Mutating a nanobody against a Paracoccaceae host attachment protein

The target is the host attachment protein from Paracoccaceae: MVREGMKTRRNMILVAAERDLRLLVADGSDEPIKELRHVRAADLDRAASDGLRLGRFPKLIADFVESEWRKGGYDRLTLVAGAQMLRDMRQELPDRLRDRIAAVLDREMIDRPLRDIAGQLRAVHAI

The starting nanobody, numbered sequentially along its chain, is: QVQLQESGGGLVQAGGSLRLSCAASGSISDDYMFGWYRQAPGKQRELVAVIFIRSTFYADSVKGRFTISRDNAKNTVYLQMDSLRPEDTAVYYCNAIEFGSSYKAYWGQGTQVTVSS

The predicted pose of the binder on its target:
Amino acid sequence: MVREGMKTRRNMILVAAERDLRLLVADGSDEPIKELRHVRAADLDRAASDGLRLGRFPKLIADFVESEWRKGGYDRLTLVAGAQMLRDMRQELPDRLRDRIAAVLDREMIDRPLRDIAGQLRAVHAI
Amino acid sequence: QVQLQESGGGLVQAGGSLRLSCAASGSISDDYMFGWYRQAPGKQRELVAVIFIRSTFYADSVKGRFTISRDNAKNTVYLQMDSLRPEDTAVYYCNAIEFGSSYKAYWGQGTQVTVSS
Repeated sequence: MVREGMKTRRNMILVAAERDLRLLVADGSDEPIKELRHVRAADLDRAASDGLRLGRFPKLIADFVESEWRKGGYDRLTLVAGAQMLRDMRQELPDRLRDRIAAVLDREMIDRPLRDIAGQLRAVHAI
Repeated sequence: QVQLQESGGGLVQAGGSLRLSCAASGSISDDYMFGWYRQAPGKQRELVAVIFIRSTFYADSVKGRFTISRDNAKNTVYLQMDSLRPEDTAVYYCNAIEFGSSYKAYWGQGTQVTVSS
């Protein structure tokens, strides 16, 4: 249960689809979730000017998530994605982060407003 | 802001080696994707290698001969070039792209590599 609260620790929330990641954070019982990053593979391809792929997207986001986790202040990880992406992310996350997964929501929510995502996470007691 | 400065280019005989450095200044984090590109006279700039955290990618033409690496403590990215060939002659550029919301690309000024036969 992520109710709270008075703790200063943060819940890292990953909302992912096949080629998109939204990195969100929740850090209080009454505070809504906040979006820190939105990463699209297509934006990386366009910025690199030649359609670069660094391998499968789940591996890239697992490396990115580990990097963000090391910045500190997180004590749990919540995953929101369709079944195949959840499976892929679990395979690519290092054991230390996999052990911190406190909640999983098997649902495609990459295009949903933050209020909808927060509502679903509250409904399953992930926040 | 990120500024990038390449160094280490020069003239080398075929079969030789060079190590390029790309020093980054400004606020750099593990979130940046670094790449090496090259442009020969009259040709379009082409990708050589990319590194993001622990993931790397190489163009087919350099696989097995070039190695990209990163020293986060020094904010420096390297390109080790071995078994150089005349067709590797080009200006080599490094770039950095923030993996995340901005996607702004930063480019260095380039360093000339010339491989003589």

Every structure and outcome here comes from prediction, with nothing measured in the lab.

The first variant, Ser55His in CDR2, is predicted to bind far more tightly than the starting design. The serine offers only a hydrogen bond to the target's Asp63. Histidine keeps that bond and also lays its ring against the target's Lys59, Leu60 and Asp63, so it probably helps by covering more of this helix while remaining a polar partner. In CDR3, Glu98 gains a salt bridge to the target's Arg37, and Gly100 forms a backbone hydrogen bond with the target's His38. This variant becomes the parent.

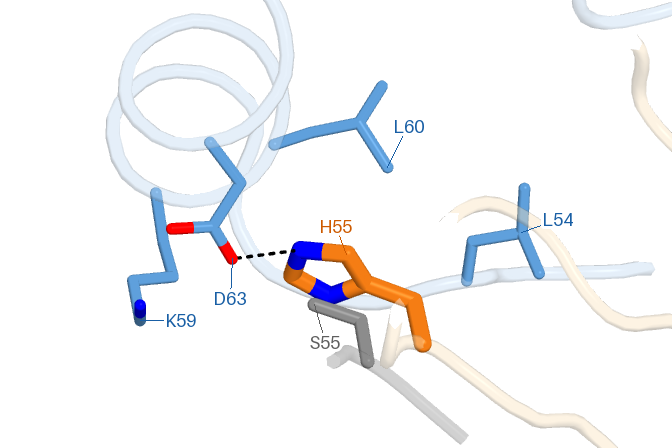
Ser55His with the old side chain in gray, the new one in orange, and the target's Leu54, Lys59, Leu60 and Asp63 in blue. Dashes in these pictures mark polar contacts in a single prediction; the discussion ignores those that don't recur across predictions.

Ile53Asn, also in CDR2, ranks far lower than the parent. Isoleucine rests against the target's Asp63 and Phe64, whereas asparagine only grazes Asp63, and the binder's His55 loses some of its packing too. A polar amide is likely a poor substitute for hydrocarbon beside an aromatic ring. Ile53 stays.

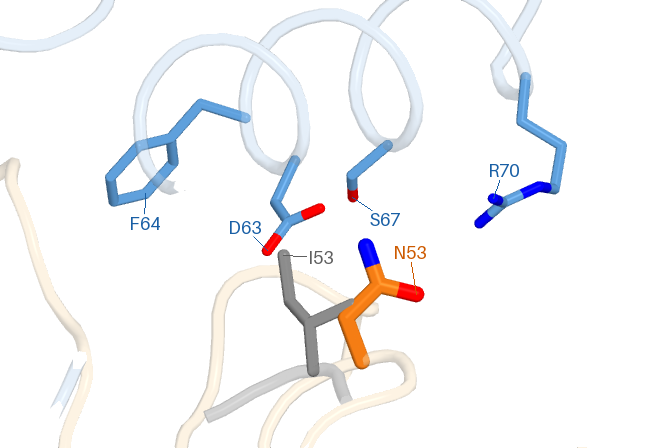
Ile53Asn with the target's Asp63, Phe64, Ser67 and Arg70.

Predicted affinity is lower for Arg54Lys + Phe57Lys, a pair of CDR2 mutations. Lys54 preserves the arginine's salt bridge to the target's Asp63 and still sits near the positive Lys59. Phe57 lies against Arg53 in a target loop, which Lys57 scarcely reaches. Losing that ring is a plausible cost, but the mutations cannot be judged separately, and neither is kept.

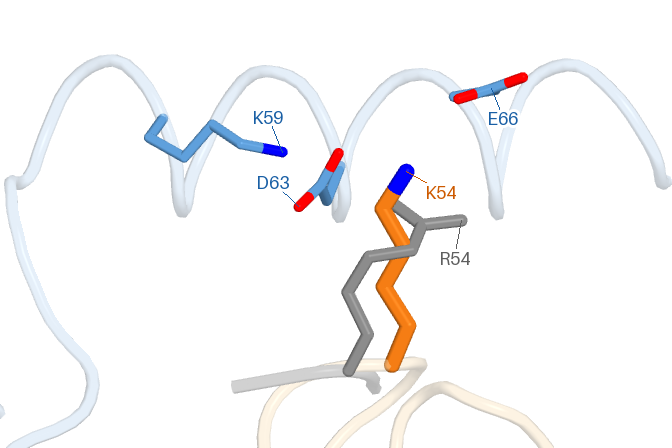
Arg54Lys with the target's Lys59, Asp63 and Glu66.

In CDR1, Asp31Lys is predicted to be very harmful. The aspartate forms salt bridges with the target's Arg37 and Lys71. Lysine gives these up and places a positive charge beside Arg37. Although the aspartate also sits near the target's negative Glu68, attraction to the basic residues appears to matter more, and the parent keeps it.

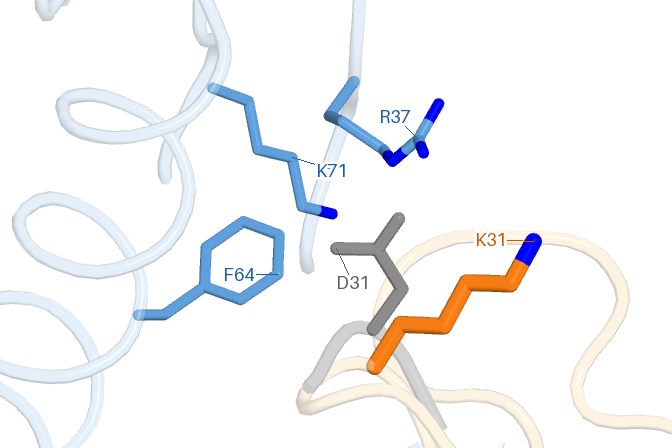
Asp31Lys with the target's Arg37, Phe64 and Lys71.

Thr56Ile + Ser101Val ranks far higher than the parent. In CDR2, Thr56 only brushes the target's Leu54, and Ile56 makes no lasting contact. In CDR3, Ser101 is at the edge of contact with the target's Arg37 and His38, while Val101 settles against Arg37. An arginine has a hydrocarbon stem that can suit a small nonpolar neighbor. That offers one explanation, but Ile56 could also contribute by shaping its loop, and neither mutation is tested alone. Both carry forward into the new parent.

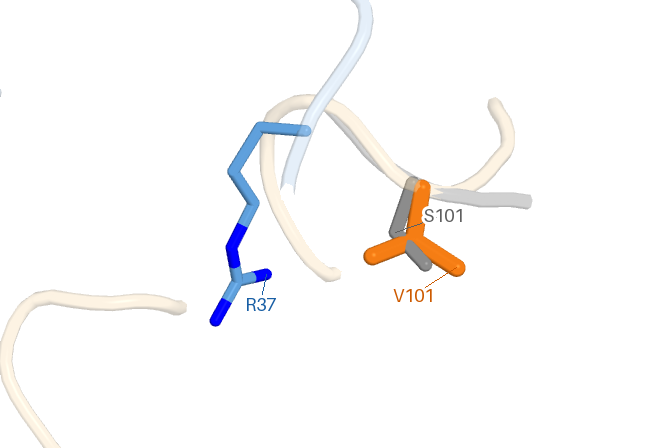
Ser101Val with the target's Arg37.

With Tyr32Asn + Arg54Lys, the nanobody is predicted to bind much more weakly. Position 32, in CDR1, has no consistent contact with the target as either residue. Arg54 in this parent forms salt bridges with the target's Asp63 and Glu66, but Lys54 holds only Glu66. The neighboring His55 also loses its packing against the helix. CDR2 seems to loosen, though either mutation could be responsible, and both are dropped.

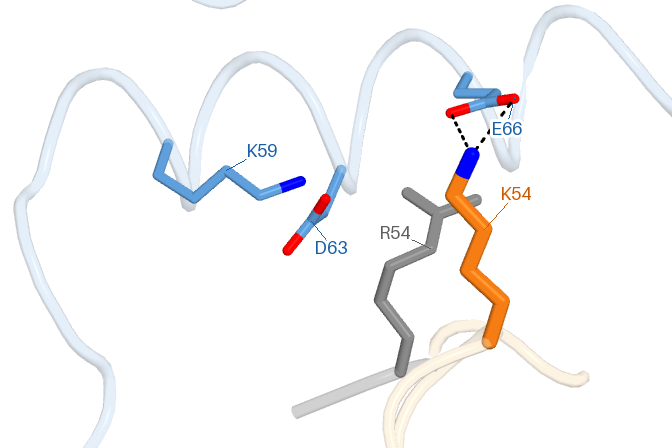
Arg54Lys with the target's Lys59, Asp63 and Glu66.

Ser29Asp + Ile53Val has a much lower predicted affinity than the parent. In CDR1, Ser29 does not engage the target, while Asp29 reaches its Lys71 to form a salt bridge. Valine at 53, one carbon smaller than isoleucine, touches the target's Ser67 instead of Asp63 and Phe64. The new charge pair evidently fails to offset what the variant loses, and the parent stands.

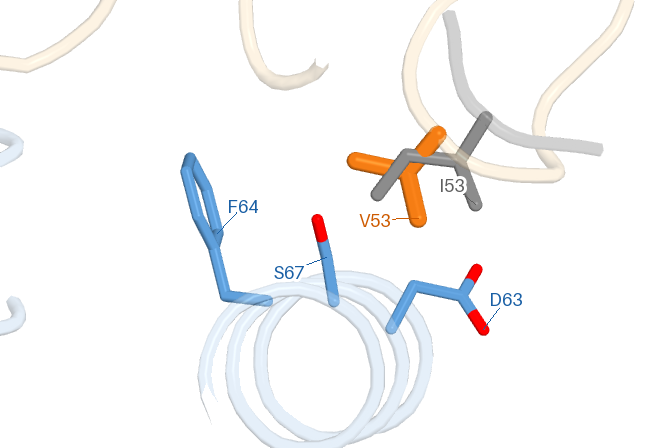
Ile53Val with the target's Asp63, Phe64 and Ser67.

Tyr32Asn on its own ranks far lower. Neither side chain is in regular contact with the target, so direct contacts do not explain the result. Elsewhere, the binder's Asp30 loses a hydrogen bond to the target's Ser67, and His55 loses one to the backbone of the target's Leu54. The tyrosine may support the binding loops from within the nanobody, and it is retained. Since this mutation is so costly alone, its earlier pairing with Arg54Lys says little about the lysine.

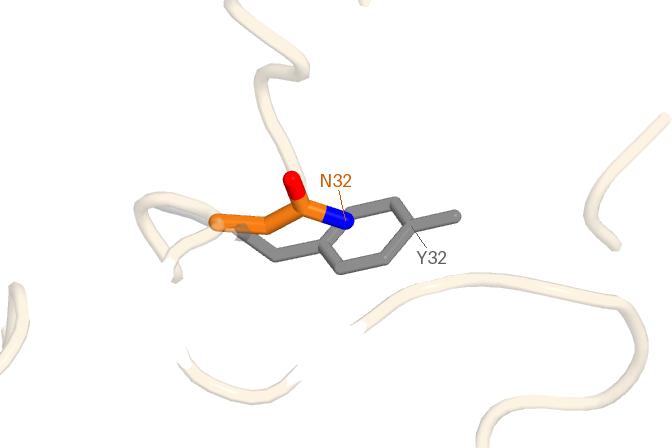
Tyr32Asn, with no target residue near enough to be drawn.

Taken alone, Ser29Asp is predicted to be harmless, ranking about level with the parent. The aspartate again forms a salt bridge to the target's Lys71 that serine lacks. It may add little because the binder's Asp31 already pairs with that lysine, or because exposed charges are well satisfied by water. The result points to Ile53Val as the likely problem in the earlier pair. With no clear gain, the parent keeps Ser29.

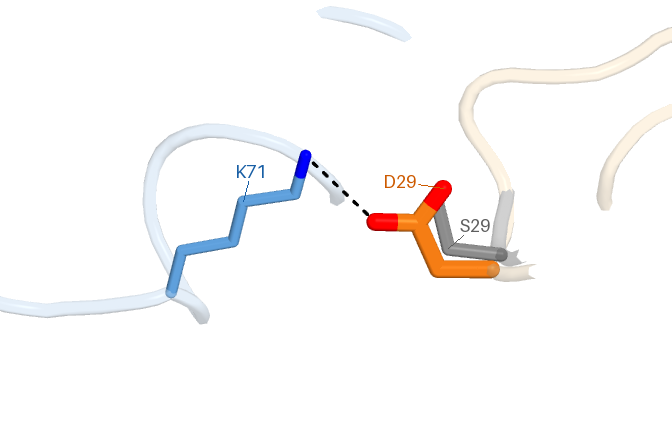
Ser29Asp with the target's Lys71.

The CDR2 variant Phe52Ile + His55Trp is predicted to bind far more weakly. Phe52 sits against the target's hydrophobic Leu60 and Phe64, while Ile52 makes only glancing contact with Leu44 and Leu60. Trp55 still hydrogen bonds to the target's Asp63 and lies along Arg56, Lys59 and Leu60, but it lacks histidine's bond to the Leu54 backbone. The nanobody also moves on the target. Shrinking one side chain while enlarging the other may spoil the fit, though their shares are unknown. Neither is adopted.

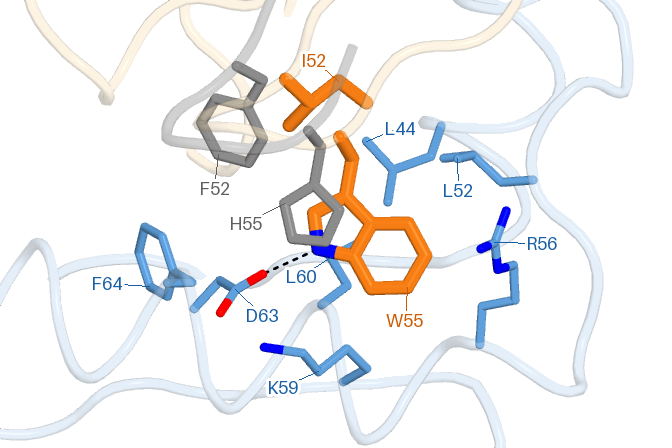
Phe52Ile + His55Trp with the target's Leu44, Leu52, Arg56, Lys59, Leu60, Asp63 and Phe64.

Phe57Lys + Ile97Leu also ranks far below the parent. Phe57 now spreads over the target's Gly51, Leu52 and Arg53, whereas lysine lies against Arg53 and Leu54. In CDR3, Leu97 picks up a contact with the target's Ala47 that the parent's Ile97 lacks. A flexible, positive side chain plausibly covers this loop less well than a flat ring, especially beside an arginine, but an effect of Leu97 cannot be excluded. The parent is unchanged.

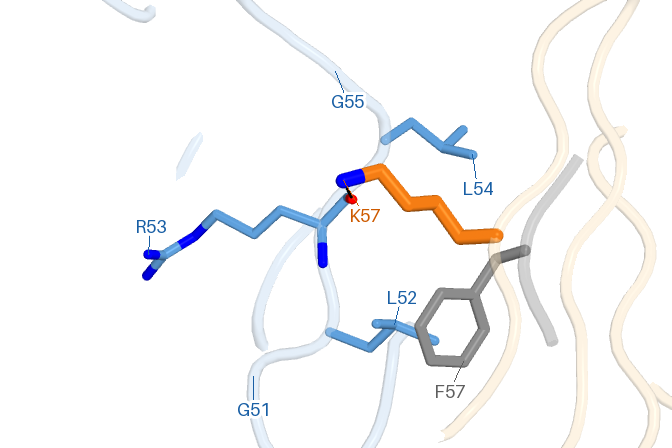
Phe57Lys with the target's Gly51, Leu52, Arg53, Leu54 and Gly55.

Tyr103Thr, in CDR3, is predicted to be harmful. The tyrosine extends along a target helix, touching Asp43, Arg46 and Ala47, and the shorter threonine reaches only Asp43. The binder's framework Leu47 and CDR2 Phe57 also lose contact with the target's Leu52. The broad ring probably helps seat this side of the nanobody, so Tyr103 remains.

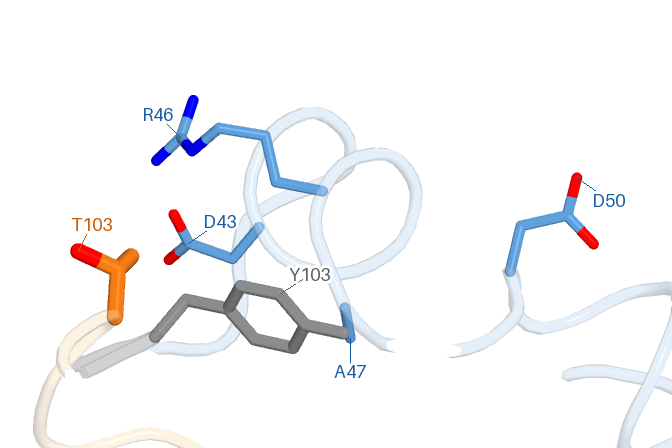
Tyr103Thr with the target's Asp43, Arg46, Ala47 and Asp50.

For Ile53Gln + Arg54Lys, predicted affinity is far lower. Glutamine only skims the target's Asp63, Phe64 and Ser67, in place of isoleucine's close fit. Lys54 has no persistent target contact, so the arginine's salt bridges to Asp63 and Glu66 disappear, and the nanobody sits differently. The result agrees with the other replacements of Ile53, although the lysine may share the cost. Both mutations are discarded.

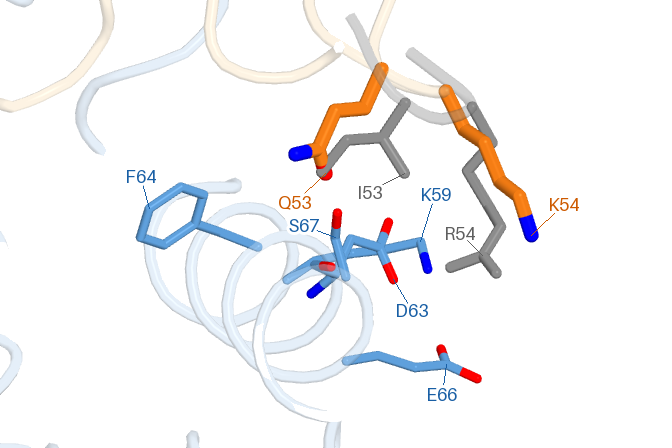
Ile53Gln + Arg54Lys with the target's Lys59, Asp63, Phe64, Glu66 and Ser67.

His55Asn + Phe57Lys is predicted to be strongly harmful. Asn55 touches the target's Leu54 but has neither histidine's hydrogen bonds nor its contact with Lys59, Leu60 and Asp63. Lys57 only brushes the target's Gly51 and Leu52. Removing both rings appears to weaken CDR2's hold on the helix and the loop together, and either loss could matter. The parent keeps both residues.

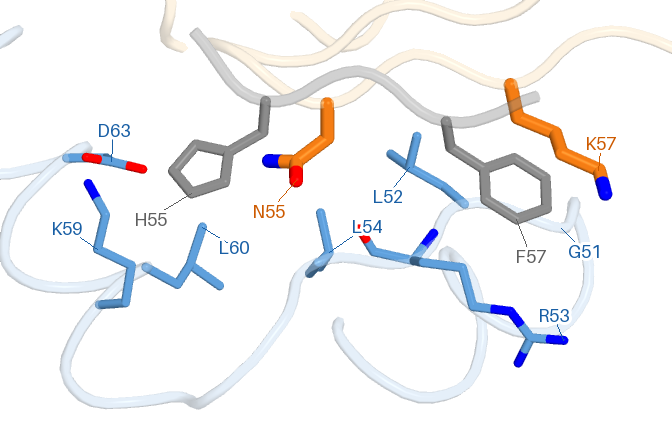
His55Asn + Phe57Lys with the target's Gly51, Leu52, Arg53, Leu54, Lys59, Leu60 and Asp63.

Phe52Ile + Tyr103Glu ranks much lower than the parent. This time Ile52 keeps the phenylalanine's partners, the target's Leu60 and Phe64, although the nanobody changes position. Glu103 forms a salt bridge with the target's Arg46, but it also brings a negative charge up against Asp43 and loses tyrosine's contact with Ala47. A surface of mixed charge may suit a neutral ring better than an acid. Ile52 could contribute as well, and neither mutation is kept.

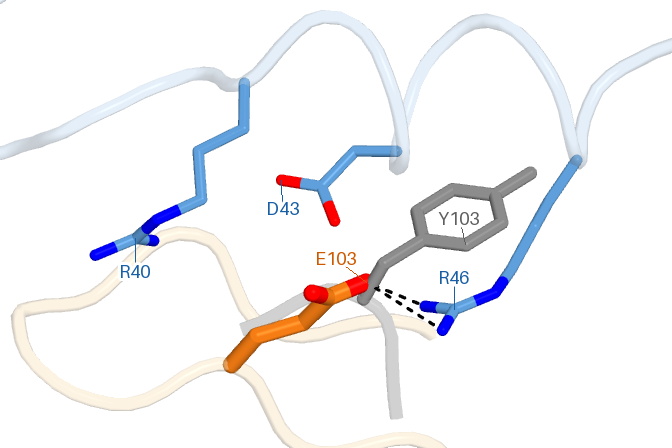
Tyr103Glu with the target's Arg40, Asp43 and Arg46, the old binder overlaid on the new pose.

The best design overall carries Ser55His + Thr56Ile + Ser101Val. It ranks far higher than the starting nanobody, and its interface is predicted with confidence.

Its sequence is: QVQLQESGGGLVQAGGSLRLSCAASGSISDDYMFGWYRQAPGKQRELVAVIFIRHIFYADSVKGRFTISRDNAKNTVYLQMDSLRPEDTAVYYCNAIEFGVSYKAYWGQGTQVTVSS

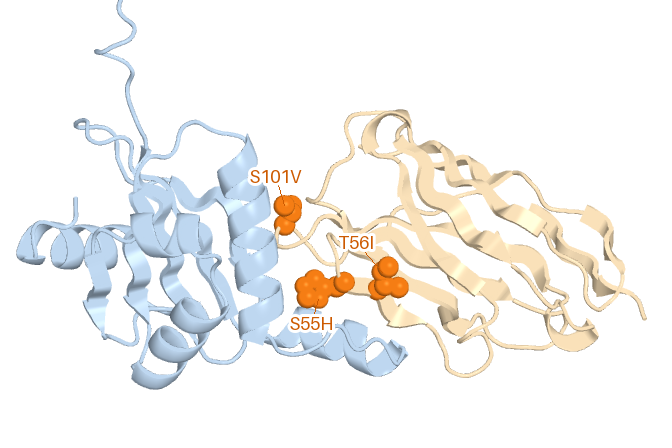
The final complex, with the target in pale blue, the binder in pale orange, and the side chains that differ from the start as orange spheres.

The predictions favor a binder that closely covers the target helix carrying Leu60, Asp63 and Phe64. Binder position 53 wants isoleucine's nonpolar bulk, and position 55 does well with histidine, which combines packing with hydrogen bonding. Phe52 and Phe99 lie against the hydrophobic part of this helix, Arg54 meets its Asp63 and Glu66, and Phe57 covers the nearby loop. These look worth keeping, although Phe99 is never mutated and the others change only in pairs.

Around the target's Arg37, the predictions favor an acid at binder position 31, accompanied in the best design by Glu98 and the nonpolar Val101, which earns its place jointly with Ile56. Tyrosine is preferred at 103, against the target's Asp43, Arg46 and Ala47, and at 32, despite its lack of direct contact. The changes to avoid are a positive charge at 31, smaller or polar residues at 53, and trading the aromatic rings for short or charged side chains. An extra salt bridge, as at position 29, is not by itself enough to raise predicted affinity.